Substitutions in a nanobody against a DJ-1/PfpI domain-containing protein

The target is a DJ-1/PfpI domain-containing protein from Desulfobacterales.

Target sequence: MTINTGIFIYNEVEVLDFAGPFEVFTTASRVKSRQTKNTQPFFNVFTIGEKKEVIRARGGLSIIPEYGVNGHPAIDLLIIPGGVVTAAGISAGIDMSLYLVSRLADSKLALDTARQMEYNWKQNP

Starting nanobody, numbered sequentially along the chain: EVQLVESGGGLVQAGESLRLSCAASGSLSSYLTVGWYRQPPGKQREGVAAIIGDEYINYAESVKGRFAISKANAKNTVYLQMNSLRPEDTAVYYCKVSFLRTGYWGQGTQVTVSS

Here is the predicted structure of the unmutated complex.
């Protein structure tokens, strides 16, 4: 099963608010693929903007979303940075993203992902 | 498929508290996200609070420090404690459970906060 993981980005988004979950889910997929020899990623991670046009994250980092709001793959898990609770999406930092890996895959993958990232995972919020 | 029934809404004065309950006909443990949403008069439905798994809670900024979400898995019930209510909290409040693309909504309960 491949989990389509969309990360919404917009002008003035905090860099780590999108880059944290992006790194966790892409690293988890890479680790899983290596361990299972499966080229199909467990998390198919992509960025979404209002339009497929450059945005400026806070601090001036320029990013081109892979998709606009139209044309992206169907989304199983939507991350909306900035602490916003919506009908469709949630906000997740690195620790929470690792928790989601453990819940959607397994605890071993979450721990291996944190190790690969050299990140000290705080499993209890 | 699960049925969700909200209760505990009503008319209150600003500064007062209400506790909403959402009773589920099936196990809440089967869902990744359990949350409360609201639709103010003439506005789009917006998120209020959500529990992700048993570990993480998201709150809308406008309710942080005033509202508290909790769940009792043994009772298949999710709660929203709403303190220090303001007129702008007036809305129909809905509970929702979801796992990835699958989600179910309750029918809503009205909360009206008078000044």
């Amino acid at each position: 099963m491949t989990i389509n993981t969309g990360i919404f980005i917009y002008n003035e988004v905090e860099v780590l608010d999108f880059a944290g979950p992006f790194e966790v889910f892409t690293t988890a997929s890479r680790v899983k693929s290596r361990q299972t020899k499966n080229t199909q990623p467990f998390f198919n991670v992509f960025t979404i903007g209002e339009k497929k046009e450059v945005i400026r994250a806070r601090g001036g980092l320029s990013i081109i979303p892979e998709y606009g709001v139209n044309g992206h793959p169907a989304i199983d898990l939507l991350i909306i940075p900035g602490g916003v609770v919506t009908a469709a999406g949630i906000s997740a930092g690195i620790d929470m993203s690792l928790y989601l890996v453990s819940r959607l895959a397994d605890s071993k993958l979450a721990l291996d992902t944190a190790r690969q990232m050299e990140y000290n995972w705080k499993q209890n919020p | 498929e699960v049925q969700l029934v909200e209760s505990g809404g009503g008319l209150v004065q600003a500064g007062e508290s209400l506790r909403l309950s959402c009773a589920a006909s099936g196990s809440l443990s089967s869902y990744l996200t359990v949350g409360w949403y609201r639709q103010p008069p003439g506005k789009q439905r917006e998120g209020v609070a959500a529990i992700i798994g048993d570990e993480y809670i998201n709150y809308a900024e406008s309710v942080k420090g005033r509202f508290a979400i909790s769940k009792a898995n043994a009772k298949n019930t999710v709660y929203l404690q709403m303190n220090s209510l303001r007129p702008e909290d007036t809305a129909v409040y809905y509970c929702k459970v979801s796992f990835l693309r699958t989600g179910y909504w309750g029918q809503g309960t009205q909360v009206t906060v008078s000044s």

All structures and binding outcomes here are computed predictions, and none has been measured.

The starting nanobody is the first reference. Its Lys96 hydrogen-bonds to the backbone of target Ala87, its Leu100 rests against target Asp76, and its Ser29 and Gly53 graze target Arg103 and Tyr99, respectively. Is predicted binding lower or higher after Ser29→Trp/Gly53→Trp/Lys96→Met/Leu100→Asn?

Result: Much lower. No reliable pose emerges. The bulky tryptophans may crowd the interface, and methionine cannot donate lysine's hydrogen bond, but these effects cannot be separated.

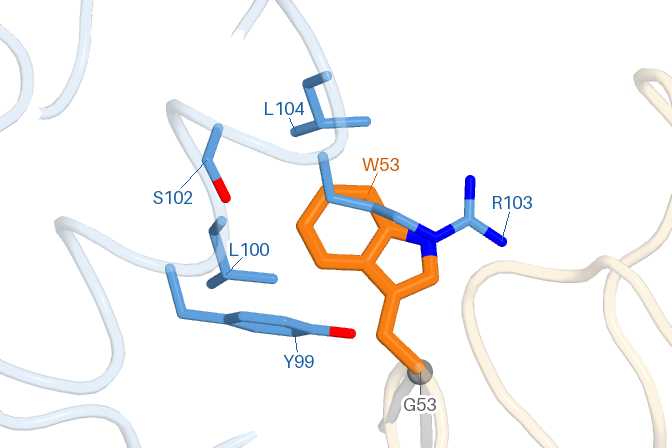
Gly53→Trp, overlaid on the reference pose near target Tyr99 and Arg103, with the old side chain gray, the new one orange and target residues blue. Throughout, dashed lines are the polar contacts of just the one model drawn; only those that persist from model to model count as bonds in the text.

Binder Tyr56, in CDR2, lies against target Met96, Tyr99 and Pro125 and hydrogen-bonds to the Asp95 backbone, while Ser29 in CDR1 brushes target Arg103. Is the Ser29→Tyr/Tyr56→Met variant predicted to lose or gain affinity?

Result: It loses a great deal of predicted affinity, and its placement is uncertain. Removing the ring and hydroxyl at position 56 is a plausible cause, though added bulk at 29 could contribute.

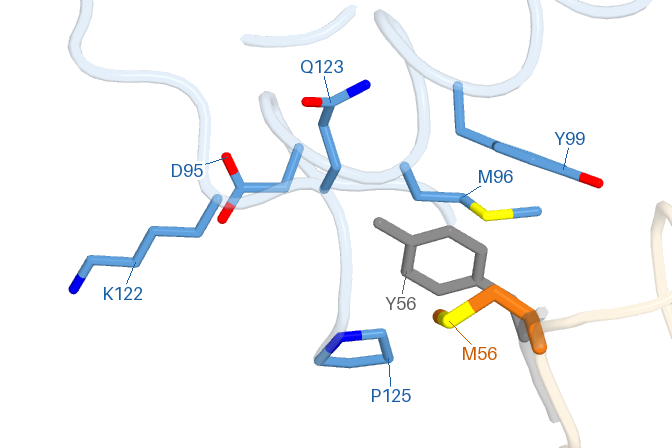
Tyr56→Met, with target Asp95, Met96, Tyr99 and Pro125.

Asn58 in the binder's CDR2 touches target Val85 and hydrogen-bonds to the backbone of target Ser91. What is the predicted effect of Asn58→Gln on binding?

Result: Positive, and this variant becomes the reference. Gln58 keeps those contacts and adds a hydrogen bond to Ser91, probably because the longer side chain positions its amide better. The gain comes even though binder Tyr37 loses contact with target Thr86 and binder Lys96 loses its bond to target Ala87.

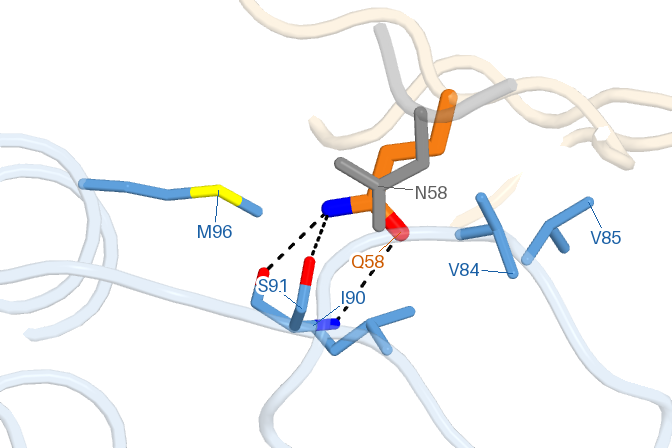
Asn58→Gln, with target Val85 and Ser91.

Binder Arg101, in CDR3, sits against a target loop at Ala74 and forms a salt bridge with Asp76. Is modelled binding lower or higher after Arg101→Trp?

Result: Much lower. Trp101 contacts target Met1 and Asp76, and binder Tyr56 regains a hydrogen bond to the target Asp95 backbone, but the salt bridge is gone. A large neutral ring apparently cannot replace a positive charge beside this aspartate.

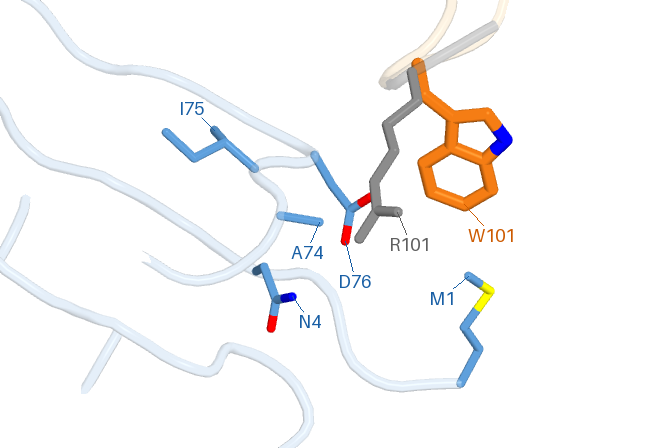
Arg101→Trp, with target Met1, Ala74 and Asp76.

Binder Leu32 contacts target Leu100 and Arg103, and binder Glu55 contacts target Tyr99 and Pro125. Ala50 and Tyr59 of CDR2 only skim the target around Val85. Would Leu32→Glu/Ala50→Ser/Glu55→Gly/Tyr59→Lys be expected to lose or gain affinity?

Result: It is expected to lose heavily, and the complex cannot be modelled with confidence. A carboxylate beside the target's nonpolar Leu100 may be costly, as may removing the side chain at 55.

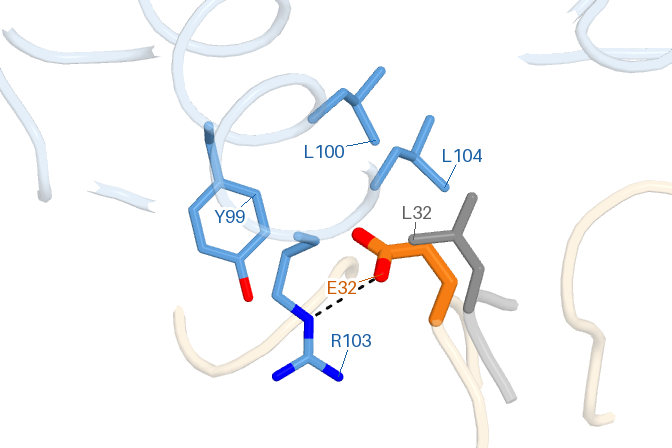
Leu32→Glu, with target Leu100, Arg103 and Leu104.

Binder Glu55, next to target Tyr99 and Pro125, now changes alone. What is the computed effect of Glu55→Asp on binding?

Result: Neutral, so the reference stands. The shorter Asp55 keeps the negative charge and still reaches Pro125, but no longer leans on Tyr99. That particular contact seems to contribute little.

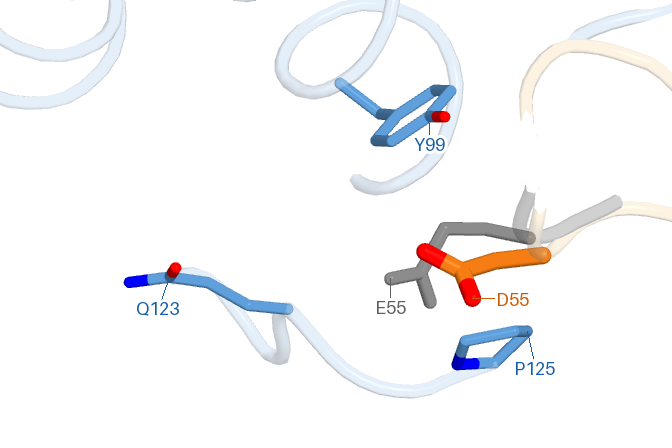
Glu55→Asp, with target Tyr99 and Pro125.

Binder Tyr31 and Gly53 lightly touch target Arg103, with Gly53 also near target Tyr99. Binder Glu55 meets target Tyr99 and Pro125, and binder Arg101 pairs with target Asp76. Does Tyr31→Gly/Gly53→Pro/Glu55→Gln/Arg101→Phe leave predicted binding lower or higher?

Result: Far lower, with no dependable pose. Phenylalanine cannot form the salt bridge, and the new glycine and proline may also reshape CDR1 and CDR2.

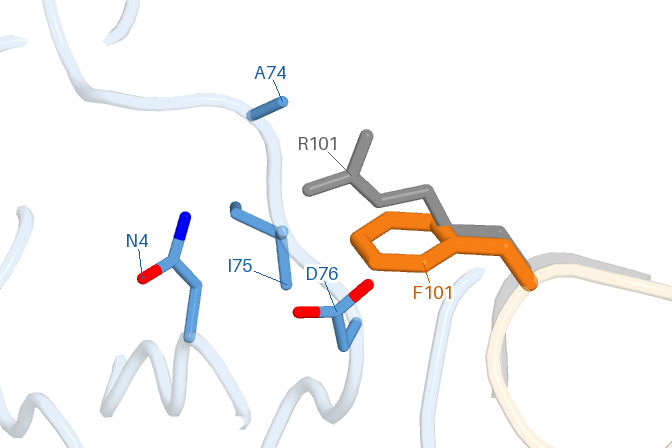
Arg101→Phe, overlaid on the reference pose near target Ala74 and Asp76.

In CDR2, Gly53 has no side chain to offer nearby target Tyr99 and Arg103, while Glu55 lies along target Tyr99 and Pro125. Does Gly53→Phe/Glu55→Asp lose or gain predicted affinity?

Result: It gains predicted affinity, and both substitutions enter the reference. Phe53 covers Tyr99, Leu100, Arg103 and Leu104 on a target helix, and Asp55 hydrogen-bonds to Tyr99. Binder Leu32 gives up target Leu100, and binder Asp54 loses its backbone hydrogen bond to Tyr99. Since Glu55→Asp alone is neutral, the ring probably drives the gain by burying nonpolar helix surface, though Asp55 may help in its company.

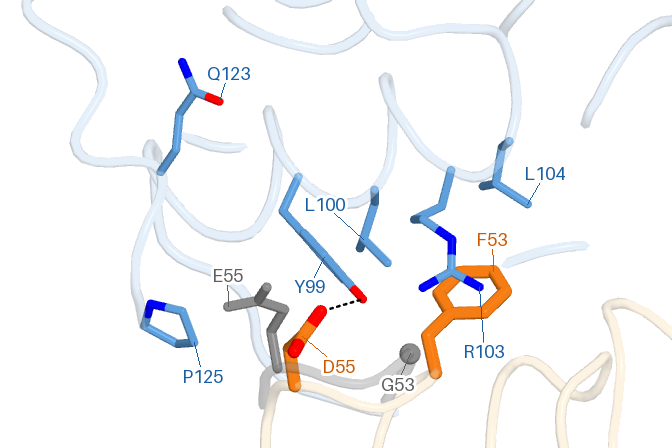
Gly53→Phe/Glu55→Asp, with target Tyr99, Leu100, Arg103, Leu104 and Pro125.

Binder Tyr59 grazes target Gly83 and Val85, and Gly103 in CDR3 has no lasting contact with the target. What effect is Tyr59→Phe/Gly103→Ser predicted to have on binding?

Result: Neutral, and neither substitution is kept. Phe59 stays marginal and Ser103 finds no steady partner, which suggests that these peripheral positions tolerate small changes. A salt bridge appears between binder Asp54 and target Arg103 without evident net benefit.

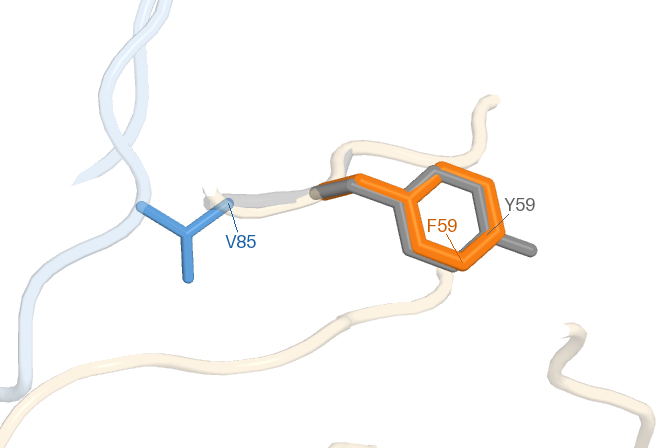
Tyr59→Phe, with target Val85.

Binder Ser29 and Asp54 sit at the fringe near target Arg103. Binder Leu32 now touches target Leu104, and binder Tyr56 nestles among target Met96, Tyr99 and Pro125. Is computed binding lower or higher after Ser29→Gln/Leu32→Tyr/Asp54→Glu/Tyr56→Lys?

Result: Much lower. The nanobody has no well-defined position on the target. A charged lysine seems a poor match for the largely nonpolar site of Tyr56, but the other substitutions may share the blame.

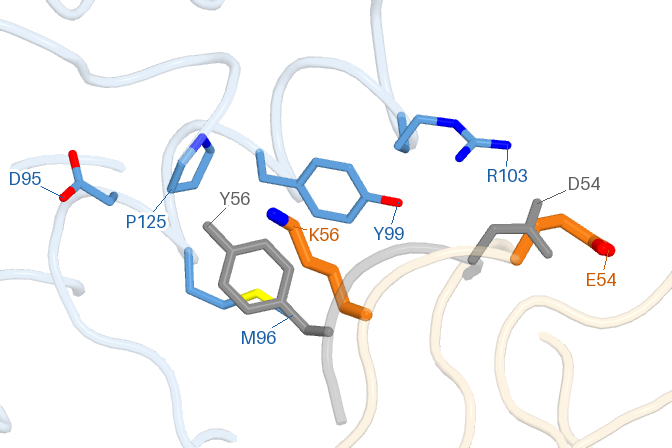
Asp54→Glu/Tyr56→Lys, with target Met96, Tyr99, Arg103 and Pro125.

In CDR2, Asp54 skirts the target helix that Tyr56 lies against. In CDR3, Leu100 contacts target Ile3 and Asp76, and Arg101 pairs with that aspartate. Is Asp54→Gly/Tyr56→Arg/Leu100→Ser/Arg101→Tyr predicted to lose or gain affinity?

Result: Predicted affinity falls sharply, and no trustworthy pose remains. The variant gives up an aromatic contact, a nonpolar contact and a charge pair together, so both loops may lose their grip.

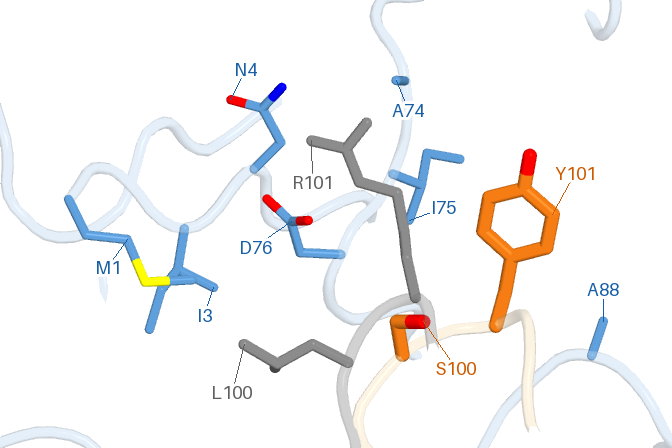
Leu100→Ser/Arg101→Tyr, overlaid on the reference pose near target Ile3, Ala74 and Asp76.

Binder Tyr56 spans target Met96, Tyr99 and Pro125, whereas binder Tyr59 hardly reaches target Gly83 and Val85. What is the modelled effect of Tyr56→Leu/Tyr59→Gln on binding?

Result: Strongly negative. Leu56 keeps Met96 and Tyr99 but misses Pro125, and Gln59 remains peripheral. Binder Phe53 gains a backbone hydrogen bond to target Arg103, but binder Gln58, Phe99 and Arg101 each lose some contact with the target. Nonpolar character alone may be insufficient at 56, where a broad ring could help seat the whole nanobody, although Gln59 may also matter.

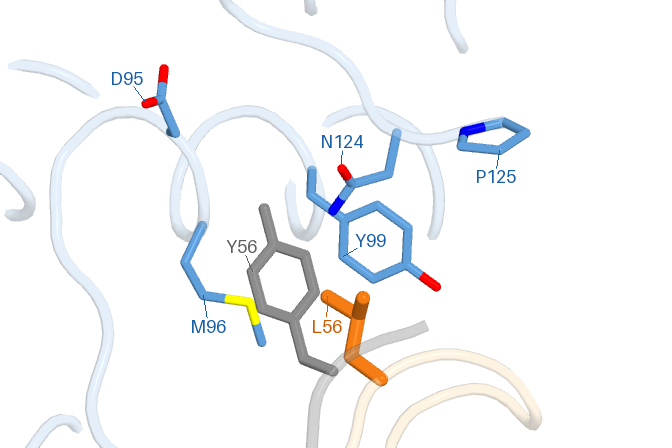
Tyr56→Leu, with target Met96, Tyr99 and Pro125.

Thr33 in the binder's CDR1 makes only glancing contact with target Ile90. Is predicted binding lower or higher after Thr33→Ala?

Result: Lower. Ala33 has no consistent target contact, and binder Ile52 also loses its hold on Ile90. The branched threonine may support the packing around it, giving it more influence than its own contact suggests.

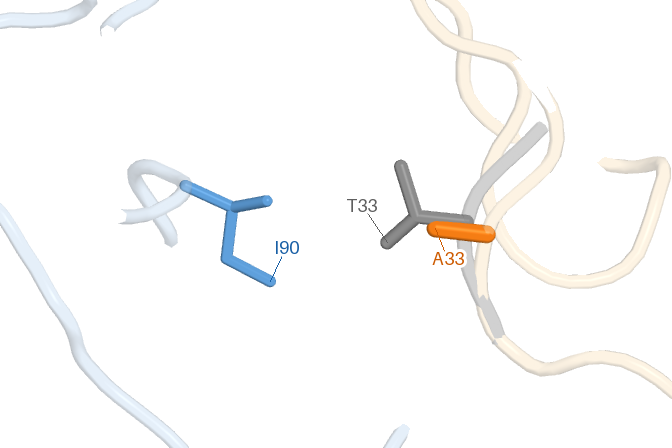
Thr33→Ala, with target Ile90.

Binder Leu32 and Phe53 lie on the target helix running through Tyr99 to Leu104, with binder Asp54 at its edge. Binder Arg101 pairs with target Asp76. Does Leu32→Phe/Phe53→Glu/Asp54→Ser/Arg101→His lose or gain computed affinity?

Result: It suffers a large computed loss, and its pose is unresolved. Glutamate would put charge on a mostly nonpolar patch, and histidine is shorter than arginine and usually uncharged. Either could contribute.

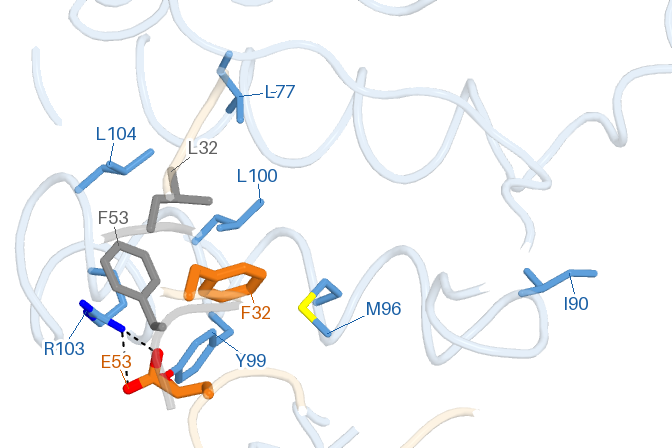
Leu32→Phe/Phe53→Glu, with target Tyr99, Leu100, Arg103 and Leu104.

Ile52 in the binder's CDR2 fits against target Ile90 and Met96. What is the expected effect of Ile52→Thr on binding?

Result: Strongly negative. This substitution alone leaves the nanobody without a reliable pose. Threonine is branched like isoleucine but smaller and polar, so this site probably needs nonpolar bulk.

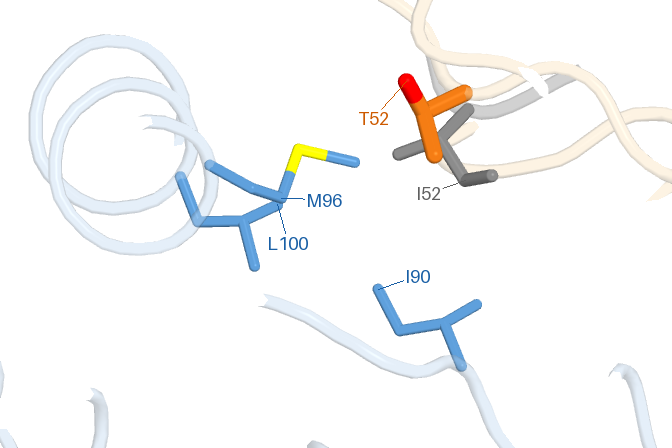
Ile52→Thr, with target Ile90, Met96 and Leu100.

Within CDR2, Phe53 covers the target helix and Asp55 hydrogen-bonds to its Tyr99. Binder Asp54 grazes that helix, and binder Ala50 grazes target Val85. Is modelled binding lower or higher after Ala50→Gly/Phe53→Gly/Asp54→Leu/Asp55→Lys?

Result: Far lower. Both glycines make only faint contact, and Lys55 just reaches target Asn124. Binder Leu100 shifts from target Ile3 and Asp76 to Leu104. Leu54 makes a backbone hydrogen bond to Tyr99 and binder Leu32 returns to target Leu100, but these apparently cannot offset the combined losses.

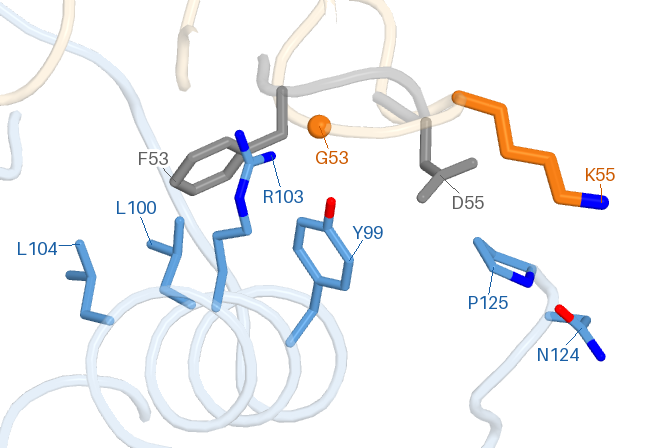
Phe53→Gly/Asp55→Lys, with target Tyr99, Arg103, Asn124 and Pro125.

Binder Ser30 has no regular target contact, binder Thr33 brushes target Ile90, and binder Tyr59 skims target Gly83 and Val85. Leu100 in CDR3 rests on target Ile3 and Asp76. Is Ser30→Asp/Thr33→Val/Tyr59→Phe/Leu100→Phe expected to lose or gain affinity?

Result: It gains predicted affinity and becomes the reference. Phe100 keeps leucine's partners and also reaches target Met1 and Leu104, while binder Asp54 forms a salt bridge with target Arg103. Asp30, Val33 and Phe59 make little or no contact. The larger ring at 100 may fill its site better, and valine preserves threonine's branched shape, but no substitution can be credited individually.

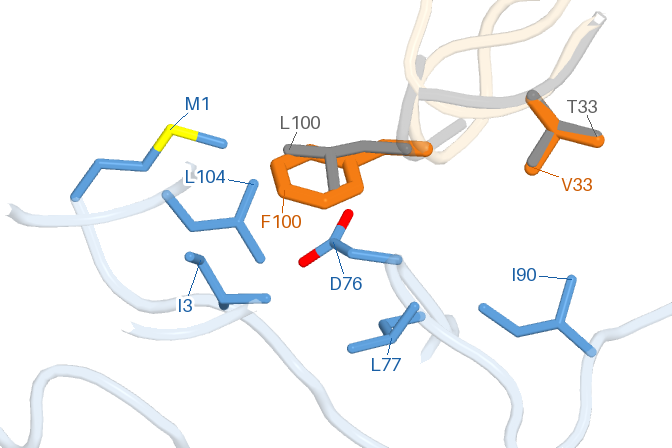
Thr33→Val/Leu100→Phe, with target Met1, Ile3, Asp76, Ile90 and Leu104.

Binder Val33 and Ala50 lightly touch target Ile90 and Val85, respectively, while the rings of binder Phe53 and Tyr56 both lie against the target helix around Tyr99. What is the predicted effect of Val33→Leu/Ala50→Phe/Phe53→Trp/Tyr56→Lys on binding?

Result: Strongly negative, with no convincing model of the complex. The enlarged side chains may overfill the interface, and lysine again replaces the ring at 56.

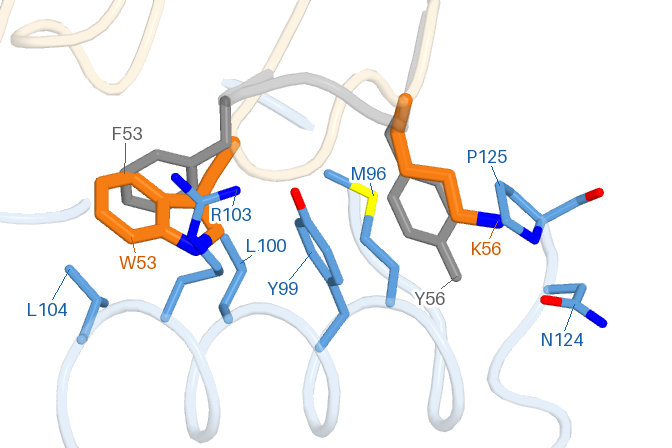
Phe53→Trp/Tyr56→Lys, overlaid on the reference pose near target Met96, Tyr99, Arg103 and Pro125.

Binder Phe53 covers the target helix, and binder Gln58 hydrogen-bonds to target Ser91. In CDR3, Phe100 sits among target Met1, Ile3, Asp76 and Leu104, and Arg101 pairs with Asp76. Is computed binding lower or higher after Phe53→Leu/Gln58→Phe/Phe100→Leu/Arg101→Gly?

Result: Much lower, and the pose is too uncertain to interpret. Aromatic packing, the hydrogen-bonding amide and the positive charge are removed together, so the loss may have several sources.

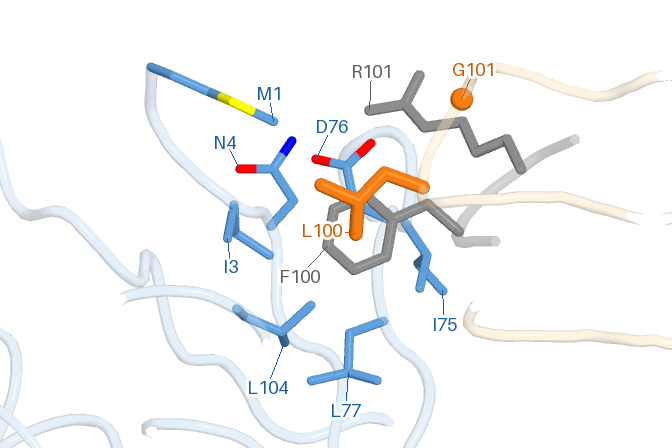
Phe100→Leu/Arg101→Gly, with target Met1, Ile3, Asp76 and Leu104.

The best design overall carries Ser30→Asp/Thr33→Val/Gly53→Phe/Glu55→Asp/Asn58→Gln/Tyr59→Phe/Leu100→Phe. It is predicted to bind far better than the starting nanobody, and its interface is modelled with confidence.

Final sequence: EVQLVESGGGLVQAGESLRLSCAASGSLSDYLVVGWYRQPPGKQREGVAAIIFDDYIQFAESVKGRFAISKANAKNTVYLQMNSLRPEDTAVYYCKVSFFRTGYWGQGTQVTVSS

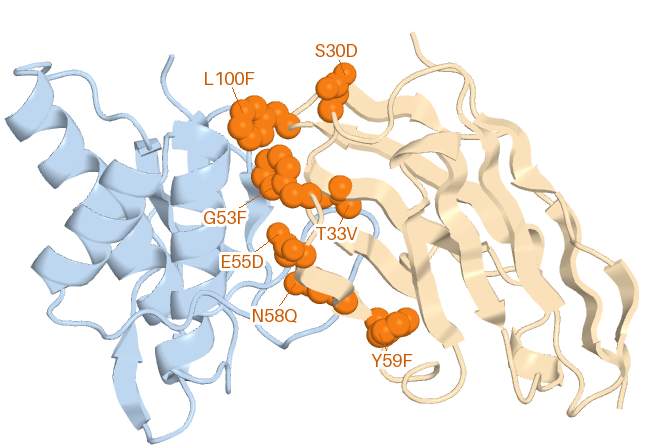
The whole final complex, with the target pale blue, the binder pale orange and side chains that differ from the start as orange spheres.

The predictions favor a binder that covers the target's nonpolar surface with CDR2: isoleucine at 52 against target Ile90 and Met96, phenylalanine at 53 along the helix from Tyr99 to Leu104, and tyrosine at 56 among Met96, Tyr99 and Pro125. In CDR3, Phe99 and Phe100 extend this cover across target Leu104, Met1 and Ile3. The case for Tyr56 and Phe100 rests on combined substitutions, and Phe99 is never varied.

Around that surface, the predictions favor arginine at binder 101 to pair with target Asp76, glutamine at 58 to hydrogen-bond with target Ser91, and a small branched residue at 33 near target Ile90. Aspartates at binder 54 and 55 suit target Arg103 and Tyr99, though neither shows a benefit alone. The predictions most directly disfavor a smaller polar residue at 52, a neutral ring at 101 and alanine at 33. They also advise against giving up Phe53 or Tyr56, since every variant that does so fares much worse.